Interviewer: The target is a CGNR zinc finger domain-containing protein from Actinomycetota, possibly a single domain of it: MQLSSVTQSEIRVTLELAFQLANRATDDTLDIRQTLLDDGFSRAATASSASIHRVGRRLAQLTPLLRELHAMTTLDAAARINEELTELPIAPAIVEHDGVPAHIHWTPNTATFDDQVITDIVIALAQEVCEHGTARFGRCDAEGCDDLFYDATRNRSRRFCDDPRCASRTHTADHRARRKAGAP

The starting design is a 69-residue minibinder: QTVEEIKREFREEFEKNKNTMDIVEFFKIFFSLLARLLESGNATEEDLASFVALFPVLYKELKAIQKRQ

What does the site look like?

Designer: All structures and outcomes here are computed, so statements about binding reflect predicted interface quality and have no experimental support. The site is largely nonpolar. The binder's second helix lays Val24, Phe27, Phe30 and Phe31 across a surface that includes the target's Asn82, Leu85, Trp106 and Ile123. Its third helix runs along the target's Ile90, Pro92 and Ile94. Hydrogen bonds join the binder's backbone to target Asn82, and binder Lys63 to the backbone of target Thr86.

Interviewer: The first candidate changes the binder's Phe31 to Leu, Leu34 to Phe, Leu48 to Ile and Phe55 to Leu. How does it fare?

Designer: It is predicted to impair binding severely, and cannot be placed reliably on the target. Phe31 and Phe55 both rest against the target's Trp106 in the starting design. Leucine may cover that broad ring less well, though no single substitution can be blamed.

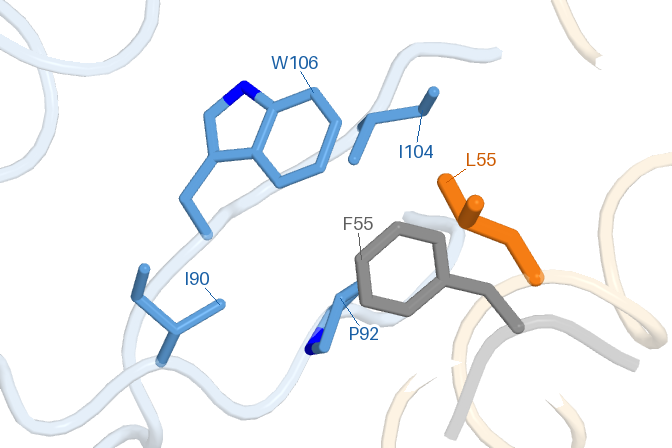
Phe55 to Leu near the target's Ile90, Pro92, Ile104 and Trp106, with the old side chain gray, the new one orange and target residues blue. Only one of the repeated predictions is pictured each time, with dashes for its possible hydrogen bonds; some don't hold up in repeat predictions, and the text doesn't count them.

Interviewer: What about Phe30 to Leu, Glu45 to Thr, Leu48 to Phe and Ala49 to Ser?

Designer: This candidate underperforms badly in silico, with no dependable binding position. It removes a ring beside the target's Trp106, adds bulk near Leu3, puts a hydroxyl against Ile94 and removes a negative charge near Glu96. Their effects cannot be separated.

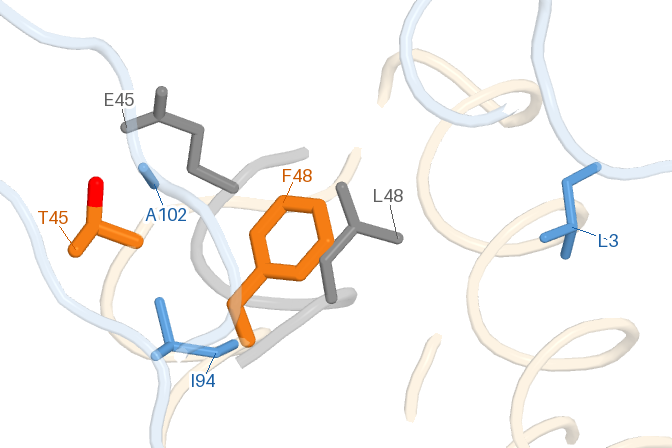
Leu48 to Phe and Glu45 to Thr, with the target's Leu3, Ile94 and Ala102.

Interviewer: And Leu48 to Phe with Tyr59 to Leu?

Designer: The pair is computed to be unfavorable, and the docking is uncertain. Leu48 ordinarily meets the target's Leu3, and Tyr59 lies against Ile90. Both replacements are hydrophobic, so the difficulty may be one of shape.

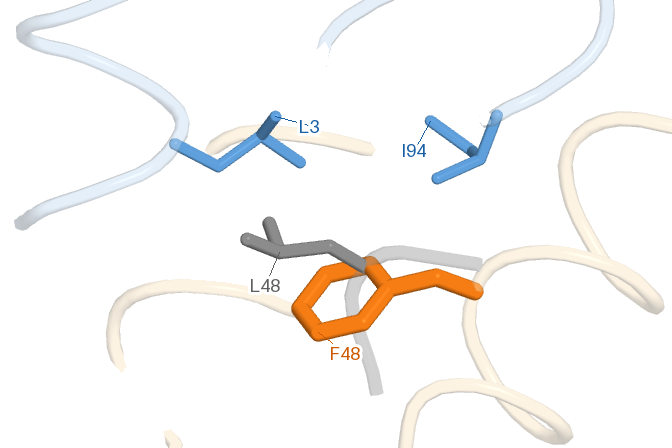
Leu48 to Phe beside the target's Leu3 and Ile94.

Interviewer: What does Val52 to His do alone?

Designer: The candidate is much less likely to bind, by the model. Val52 nestles among the target's Pro92, Ala93, Ile94 and Ile104, whereas the histidine version finds no convincing fit. A larger, polar ring probably suits this nonpolar patch poorly.

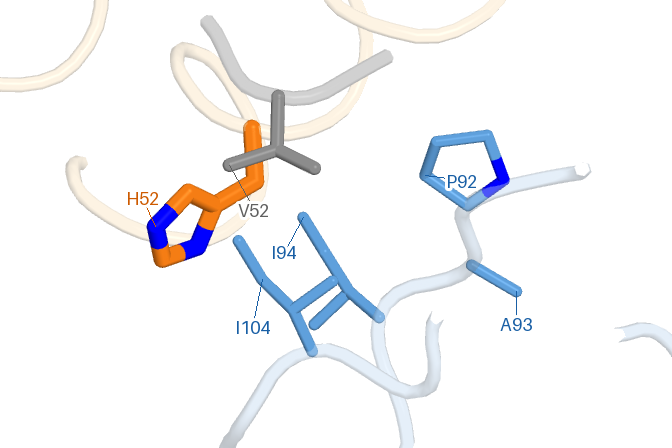
Val52 to His among the target's Pro92, Ala93, Ile94 and Ile104.

Interviewer: And Leu48 to Asn?

Designer: That is predicted to be damaging, and leaves the binder's placement in doubt. Asparagine is close to leucine in size, but its amide needs hydrogen-bond partners that the side chain of the target's Leu3 cannot supply. That suggests a preference for nonpolar side chains here.

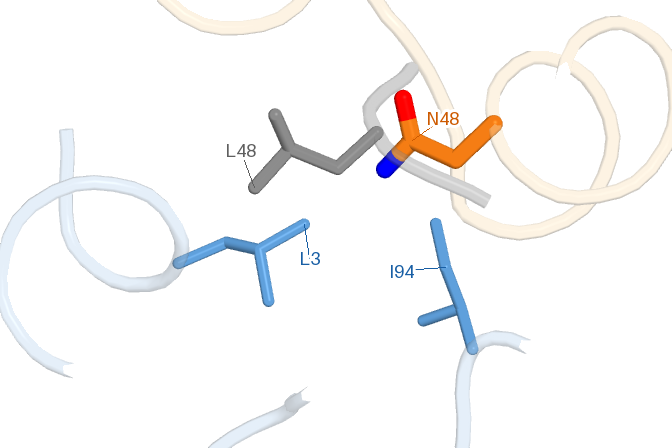
Leu48 to Asn near the target's Leu3 and Ile94.

Interviewer: Suppose Ala49 to Gly comes with Phe55 to His?

Designer: The candidate underperforms in silico, without a trustworthy arrangement of the complex. Glycine gives up the methyl group touching the target's Ile94 and tends to loosen helices. Histidine brings polarity to where Phe55 meets Ile90, Pro92 and Trp106. Either could contribute.

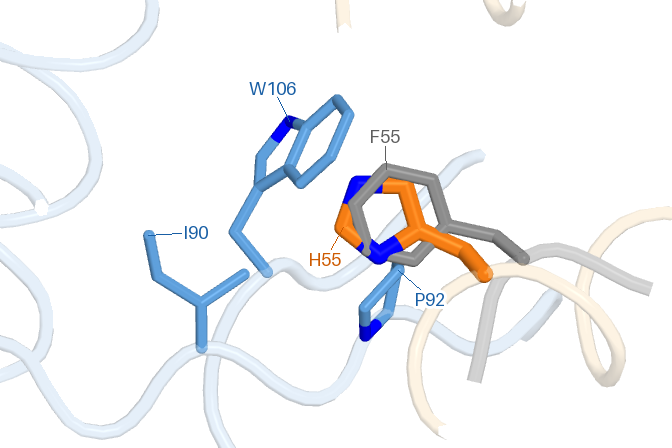
Phe55 to His beside the target's Ile90, Pro92 and Trp106.

Interviewer: How about Ile23 to Lys, Phe30 to Tyr, Phe31 to Tyr and Leu38 to Phe?

Designer: These are computed to be strongly unfavorable, and no reliable complex emerges. Lysine puts a charge where Ile23 touches the target's Leu85 and Thr86, the tyrosines add hydroxyls to rings that lie against Trp106, and Phe38 adds bulk near Leu3 and Ser4. Burying polar groups is one possible cost. The starting design remains the best design so far.

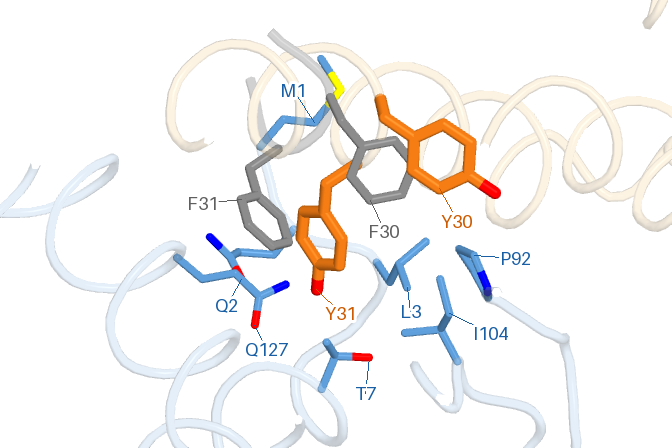
Phe31 to Tyr and Phe30 to Tyr, with target residues including Leu3, Pro92, Ile104 and Gln127.

Interviewer: What happens with Glu45 to Val?

Designer: It is predicted to improve binding greatly. Glu45 sits close to the target's Glu96, where like charges repel. Valine removes that charge and makes a nonpolar contact with the target's Ala102, and both effects plausibly help. The earlier candidate with Thr45 also lacks the charge, but its other substitutions may mask any benefit. The Val45 candidate becomes the best design so far.

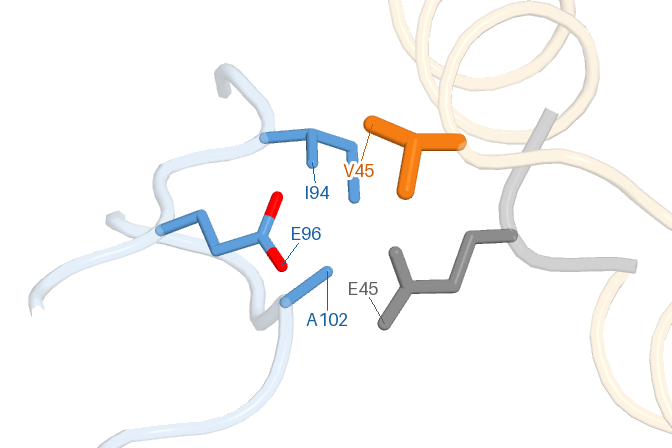
Glu45 to Val near the target's Ile94, Glu96 and Ala102.

Interviewer: On that background, what about Val24 to Tyr and Leu48 to Val?

Designer: The pair outperforms the best design so far in silico, and both are carried forward. Tyr24 gives up valine's contact with the target's Ile81 but keeps Ala78 and Asn82, reaches Ala126, Val129 and Cys130, and hydrogen-bonds to the Cys130 backbone. Val48 touches the target's Leu3 and Ile94, where leucine in this background meets only Ile94. Tyrosine's longer reach is an appealing explanation, but the credit belongs to the pair.

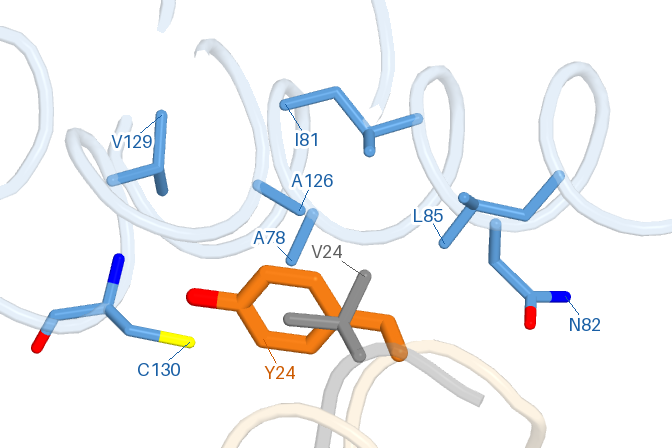
Val24 to Tyr, with target residues including Ala78, Asn82, Ala126, Val129 and Cys130.

Interviewer: Then take Asp22 to Thr, Val48 to Met, Pro56 to Asn and Lys63 to Arg.

Designer: Together they are predicted to be advantageous, giving a new best design so far. Pro56 only grazes the target's Pro92, while Asn56 settles against it and hydrogen-bonds to its backbone. Removing a proline may also steady the binder's third helix. The others keep their target partners: Asn82 for Thr22, Leu3 and Ile94 for Met48, and the Thr86 backbone for Arg63. Binder Ala49 loses its contact with Ile94. Asn56 is the most visible difference, though its effect is not isolated.

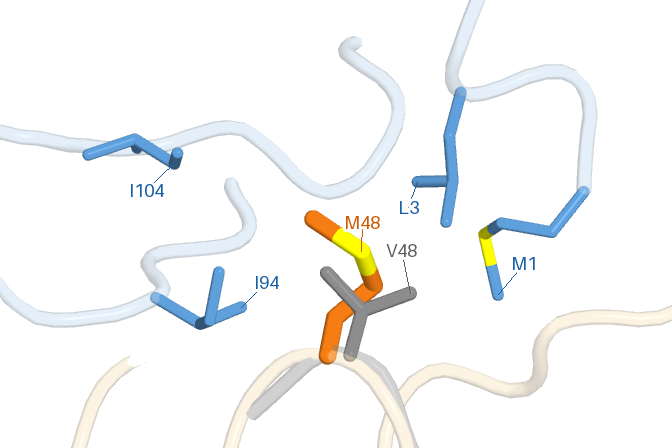
Val48 to Met among the target's Met1, Leu3, Ile94 and Ile104.

Interviewer: What of Thr22 to Tyr, Tyr24 to Ile, Lys28 to Arg and Phe31 to Thr?

Designer: That candidate is far less likely to bind, by the model. Ile24 regains the target's Ile81 but loses Val129 and the hydrogen bond to Cys130. Thr31 leaves Trp106 and only brushes Gln127. Binder Val45 and Val52 also lose touch with Ala102 and Ile104, respectively. Tyr22 stays against Asn82 and Arg28 adds a hydrogen bond to the Cys130 backbone, which apparently cannot offset the losses.

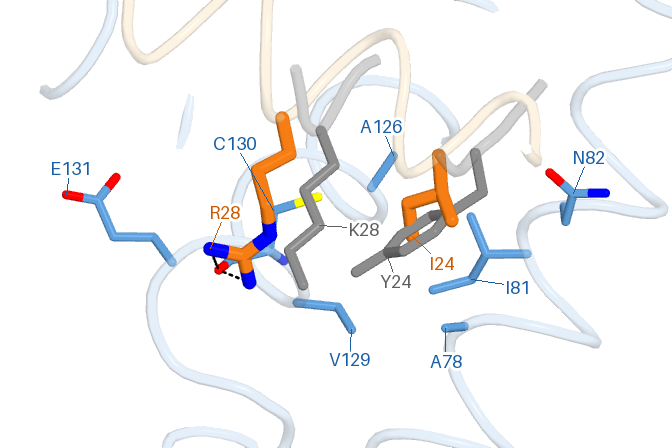
Tyr24 to Ile and Lys28 to Arg, with target residues including Ala78, Ile81, Val129 and Cys130.

Interviewer: And Phe55 to Pro by itself?

Designer: It is predicted to be highly damaging. Proline keeps the target's Pro92 but loses Ile90 and Trp106, and binder Phe27 comes away from Leu85. Binder Phe31 gains Ile123, Ala126 and Cys130, suggesting that the binder shifts. The missing ring and proline's disruption of the helix could both matter.

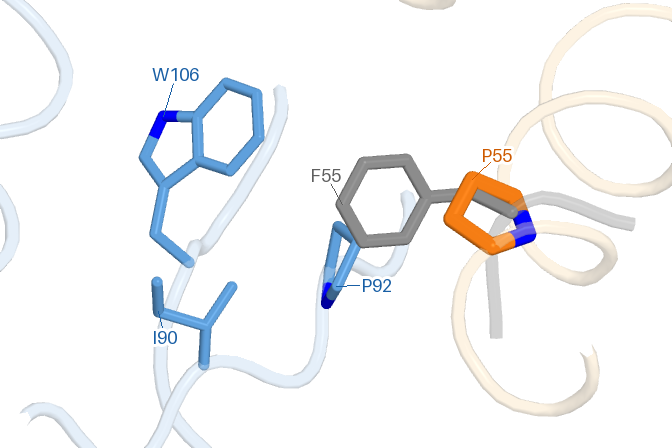
Phe55 to Pro beside the target's Ile90, Pro92 and Trp106.

Interviewer: What if one reverts Arg63 to Lys?

Designer: That is predicted to be tolerated, with essentially no change. Both long, basic side chains hydrogen-bond to the backbone of the target's Thr86, so they seem interchangeable. Binder Phe31 picks up Ala126 without evident benefit, and Arg63 stays.

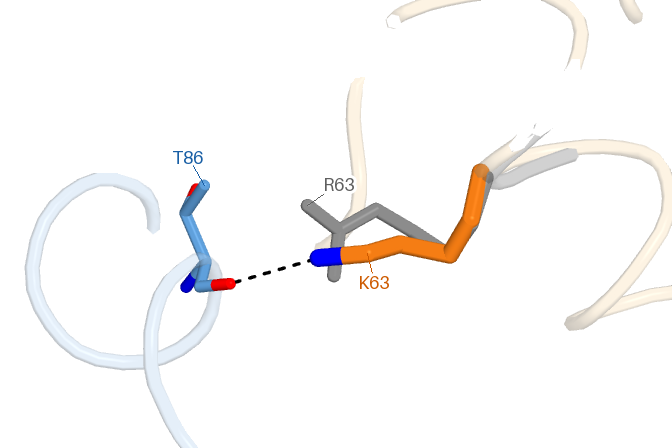
Arg63 to Lys next to the target's Thr86.

Interviewer: Consider Tyr24 to Phe, Phe30 to Tyr, Phe31 to Asn and Ala49 to Glu.

Designer: The set is computed to be unfavorable. Phe24 keeps tyrosine's neighbors and adds the target's Ile81, but has no hydroxyl to bond with Cys130. Tyr30 holds Trp106 and loses Ile104. Asn31 hydrogen-bonds to Gln127 but abandons Trp106, while Glu49 makes firmer contact with Ile94 than alanine does. The new contacts seem not to repay the lost ones.

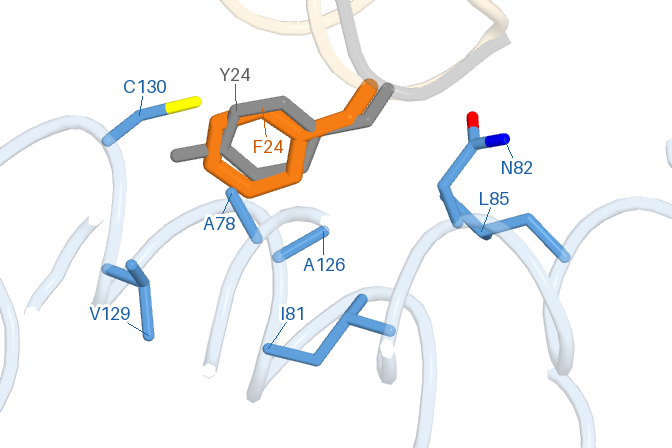
Tyr24 to Phe, with target residues including Ile81, Asn82, Val129 and Cys130.

Interviewer: How do Phe27 to Trp, Leu34 to Gln, Leu38 to Val and Phe55 to Tyr fare?

Designer: They are predicted to impair binding sharply, leaving no credible docked structure. Phe27 sits among the target's Leu85, Ile90, Trp106 and Ile123, where tryptophan may be too large. The others add polarity near Ile104 and Pro92 and shorten the reach toward Leu3, so the cause is unresolved.

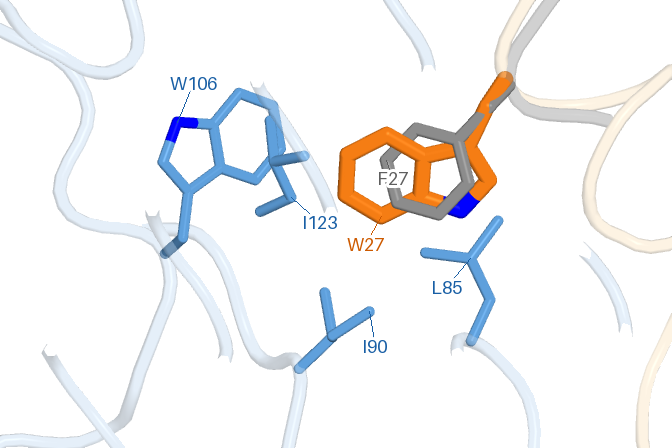
Phe27 to Trp among the target's Leu85, Ile90, Trp106 and Ile123.

Interviewer: And Tyr24 to Trp, Val45 to Trp, Tyr59 to Val and Arg63 to Ser?

Designer: This candidate underperforms by a wide margin in silico. Trp24 covers much the same target surface but lacks the hydrogen bond to Cys130, and Trp45 trades Ala102 for Ile94. Val59 and Ser63 appear too short to hold Ile90 and Thr86, which probably frees that end of the binder's helix. Smaller shifts elsewhere include binder Thr22 leaving Asn82.

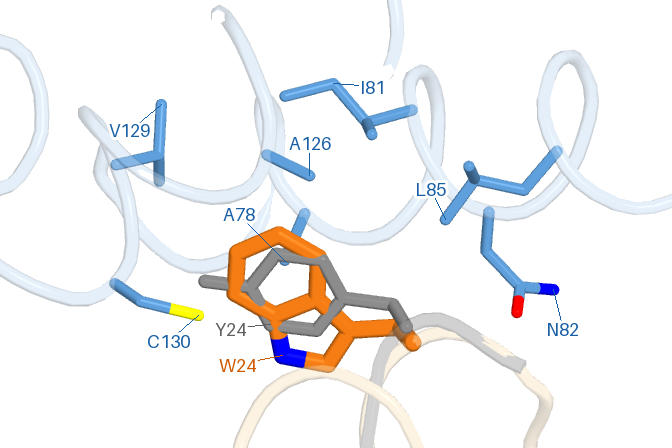
Tyr24 to Trp, with target residues including Ala78, Asn82, Val129 and Cys130.

Interviewer: What about Phe30 to Leu, Phe31 to Tyr, Phe55 to Tyr and Tyr59 to Val?

Designer: These are computed to be very unfavorable, and the binder's position is uncertain. Every replaced phenylalanine borders the target's Trp106, and Tyr59 covers Ile90. Disturbing so much aromatic surface at once plausibly undoes the fit.

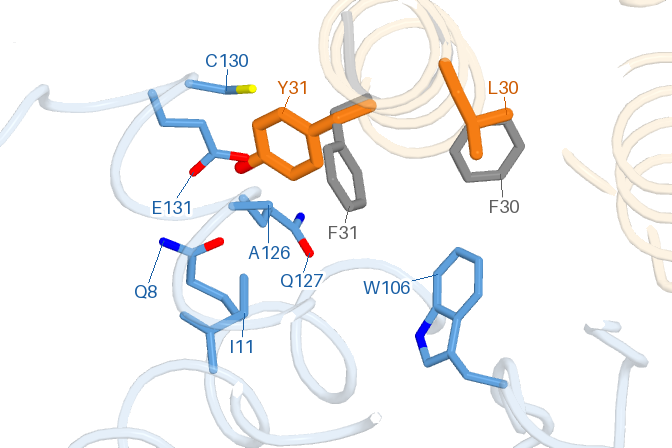
Phe31 to Tyr and Phe30 to Leu, laid onto the earlier design's pose, with target residues including Trp106, Ala126 and Gln127.

Interviewer: And Val52 to Ile?

Designer: It performs about equally in silico. Isoleucine keeps valine's contacts with the target's Pro92, Ala93, Ile94 and Ile104, although binder Phe31 loses Trp106. Given the histidine result, this patch seems to accept slight growth if the side chain stays aliphatic. Val52 is retained.

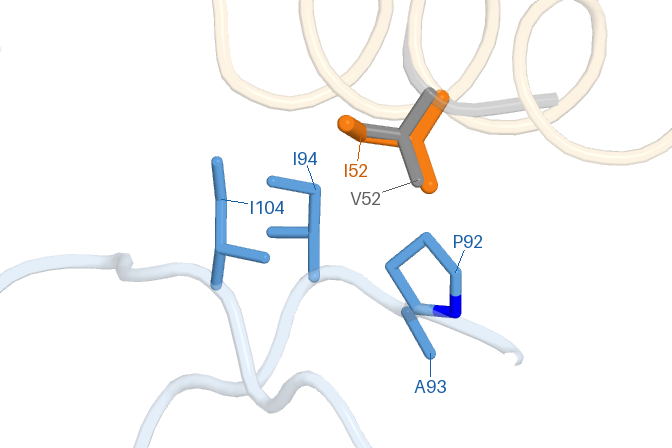
Val52 to Ile among the target's Pro92, Ala93, Ile94 and Ile104.

Interviewer: Which design is best overall?

Designer: The one combining Asp22 to Thr, Val24 to Tyr, Glu45 to Val, Leu48 to Met, Pro56 to Asn and Lys63 to Arg. It far outperforms the starting design in silico, and its interface is predicted with confidence: QTVEEIKREFREEFEKNKNTMTIYEFFKIFFSLLARLLESGNATVEDMASFVALFNVLYKELRAIQKRQ

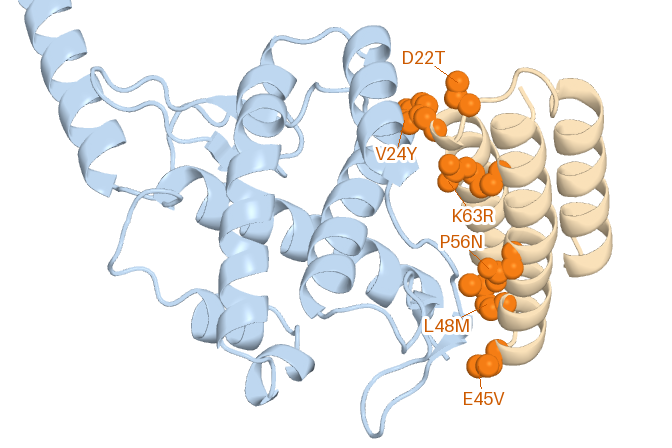
The whole final complex, with the target pale blue, the binder pale orange and side chains that differ from the start as orange spheres.

Interviewer: So what does this target want from a binder?

Designer: The predictions favor an aromatic center, with binder Phe27, Phe30, Phe31 and Phe55 around the target's Trp106 and Tyr59 against Ile90, although of these only position 55 is changed alone. Beside it they favor nonpolar side chains: valine or isoleucine at 52, methionine or valine at 48 facing Leu3 and Ile94, and valine at 45 against Ala102.

At the edges, the favored design hydrogen-bonds to the target's backbone, through Tyr24 to Cys130, Asn56 to Pro92 and Arg63 to Thr86, where lysine serves equally. The binder's own backbone at 23 and 24 bonds to the target's Asn82.

The clearest things to avoid, by the model, are a negative charge at 45 near the target's Glu96, polar replacements such as Asn48 and His52, and proline at 55. The combined substitutions also caution against trading aromatic contact with Trp106 for small or polar side chains.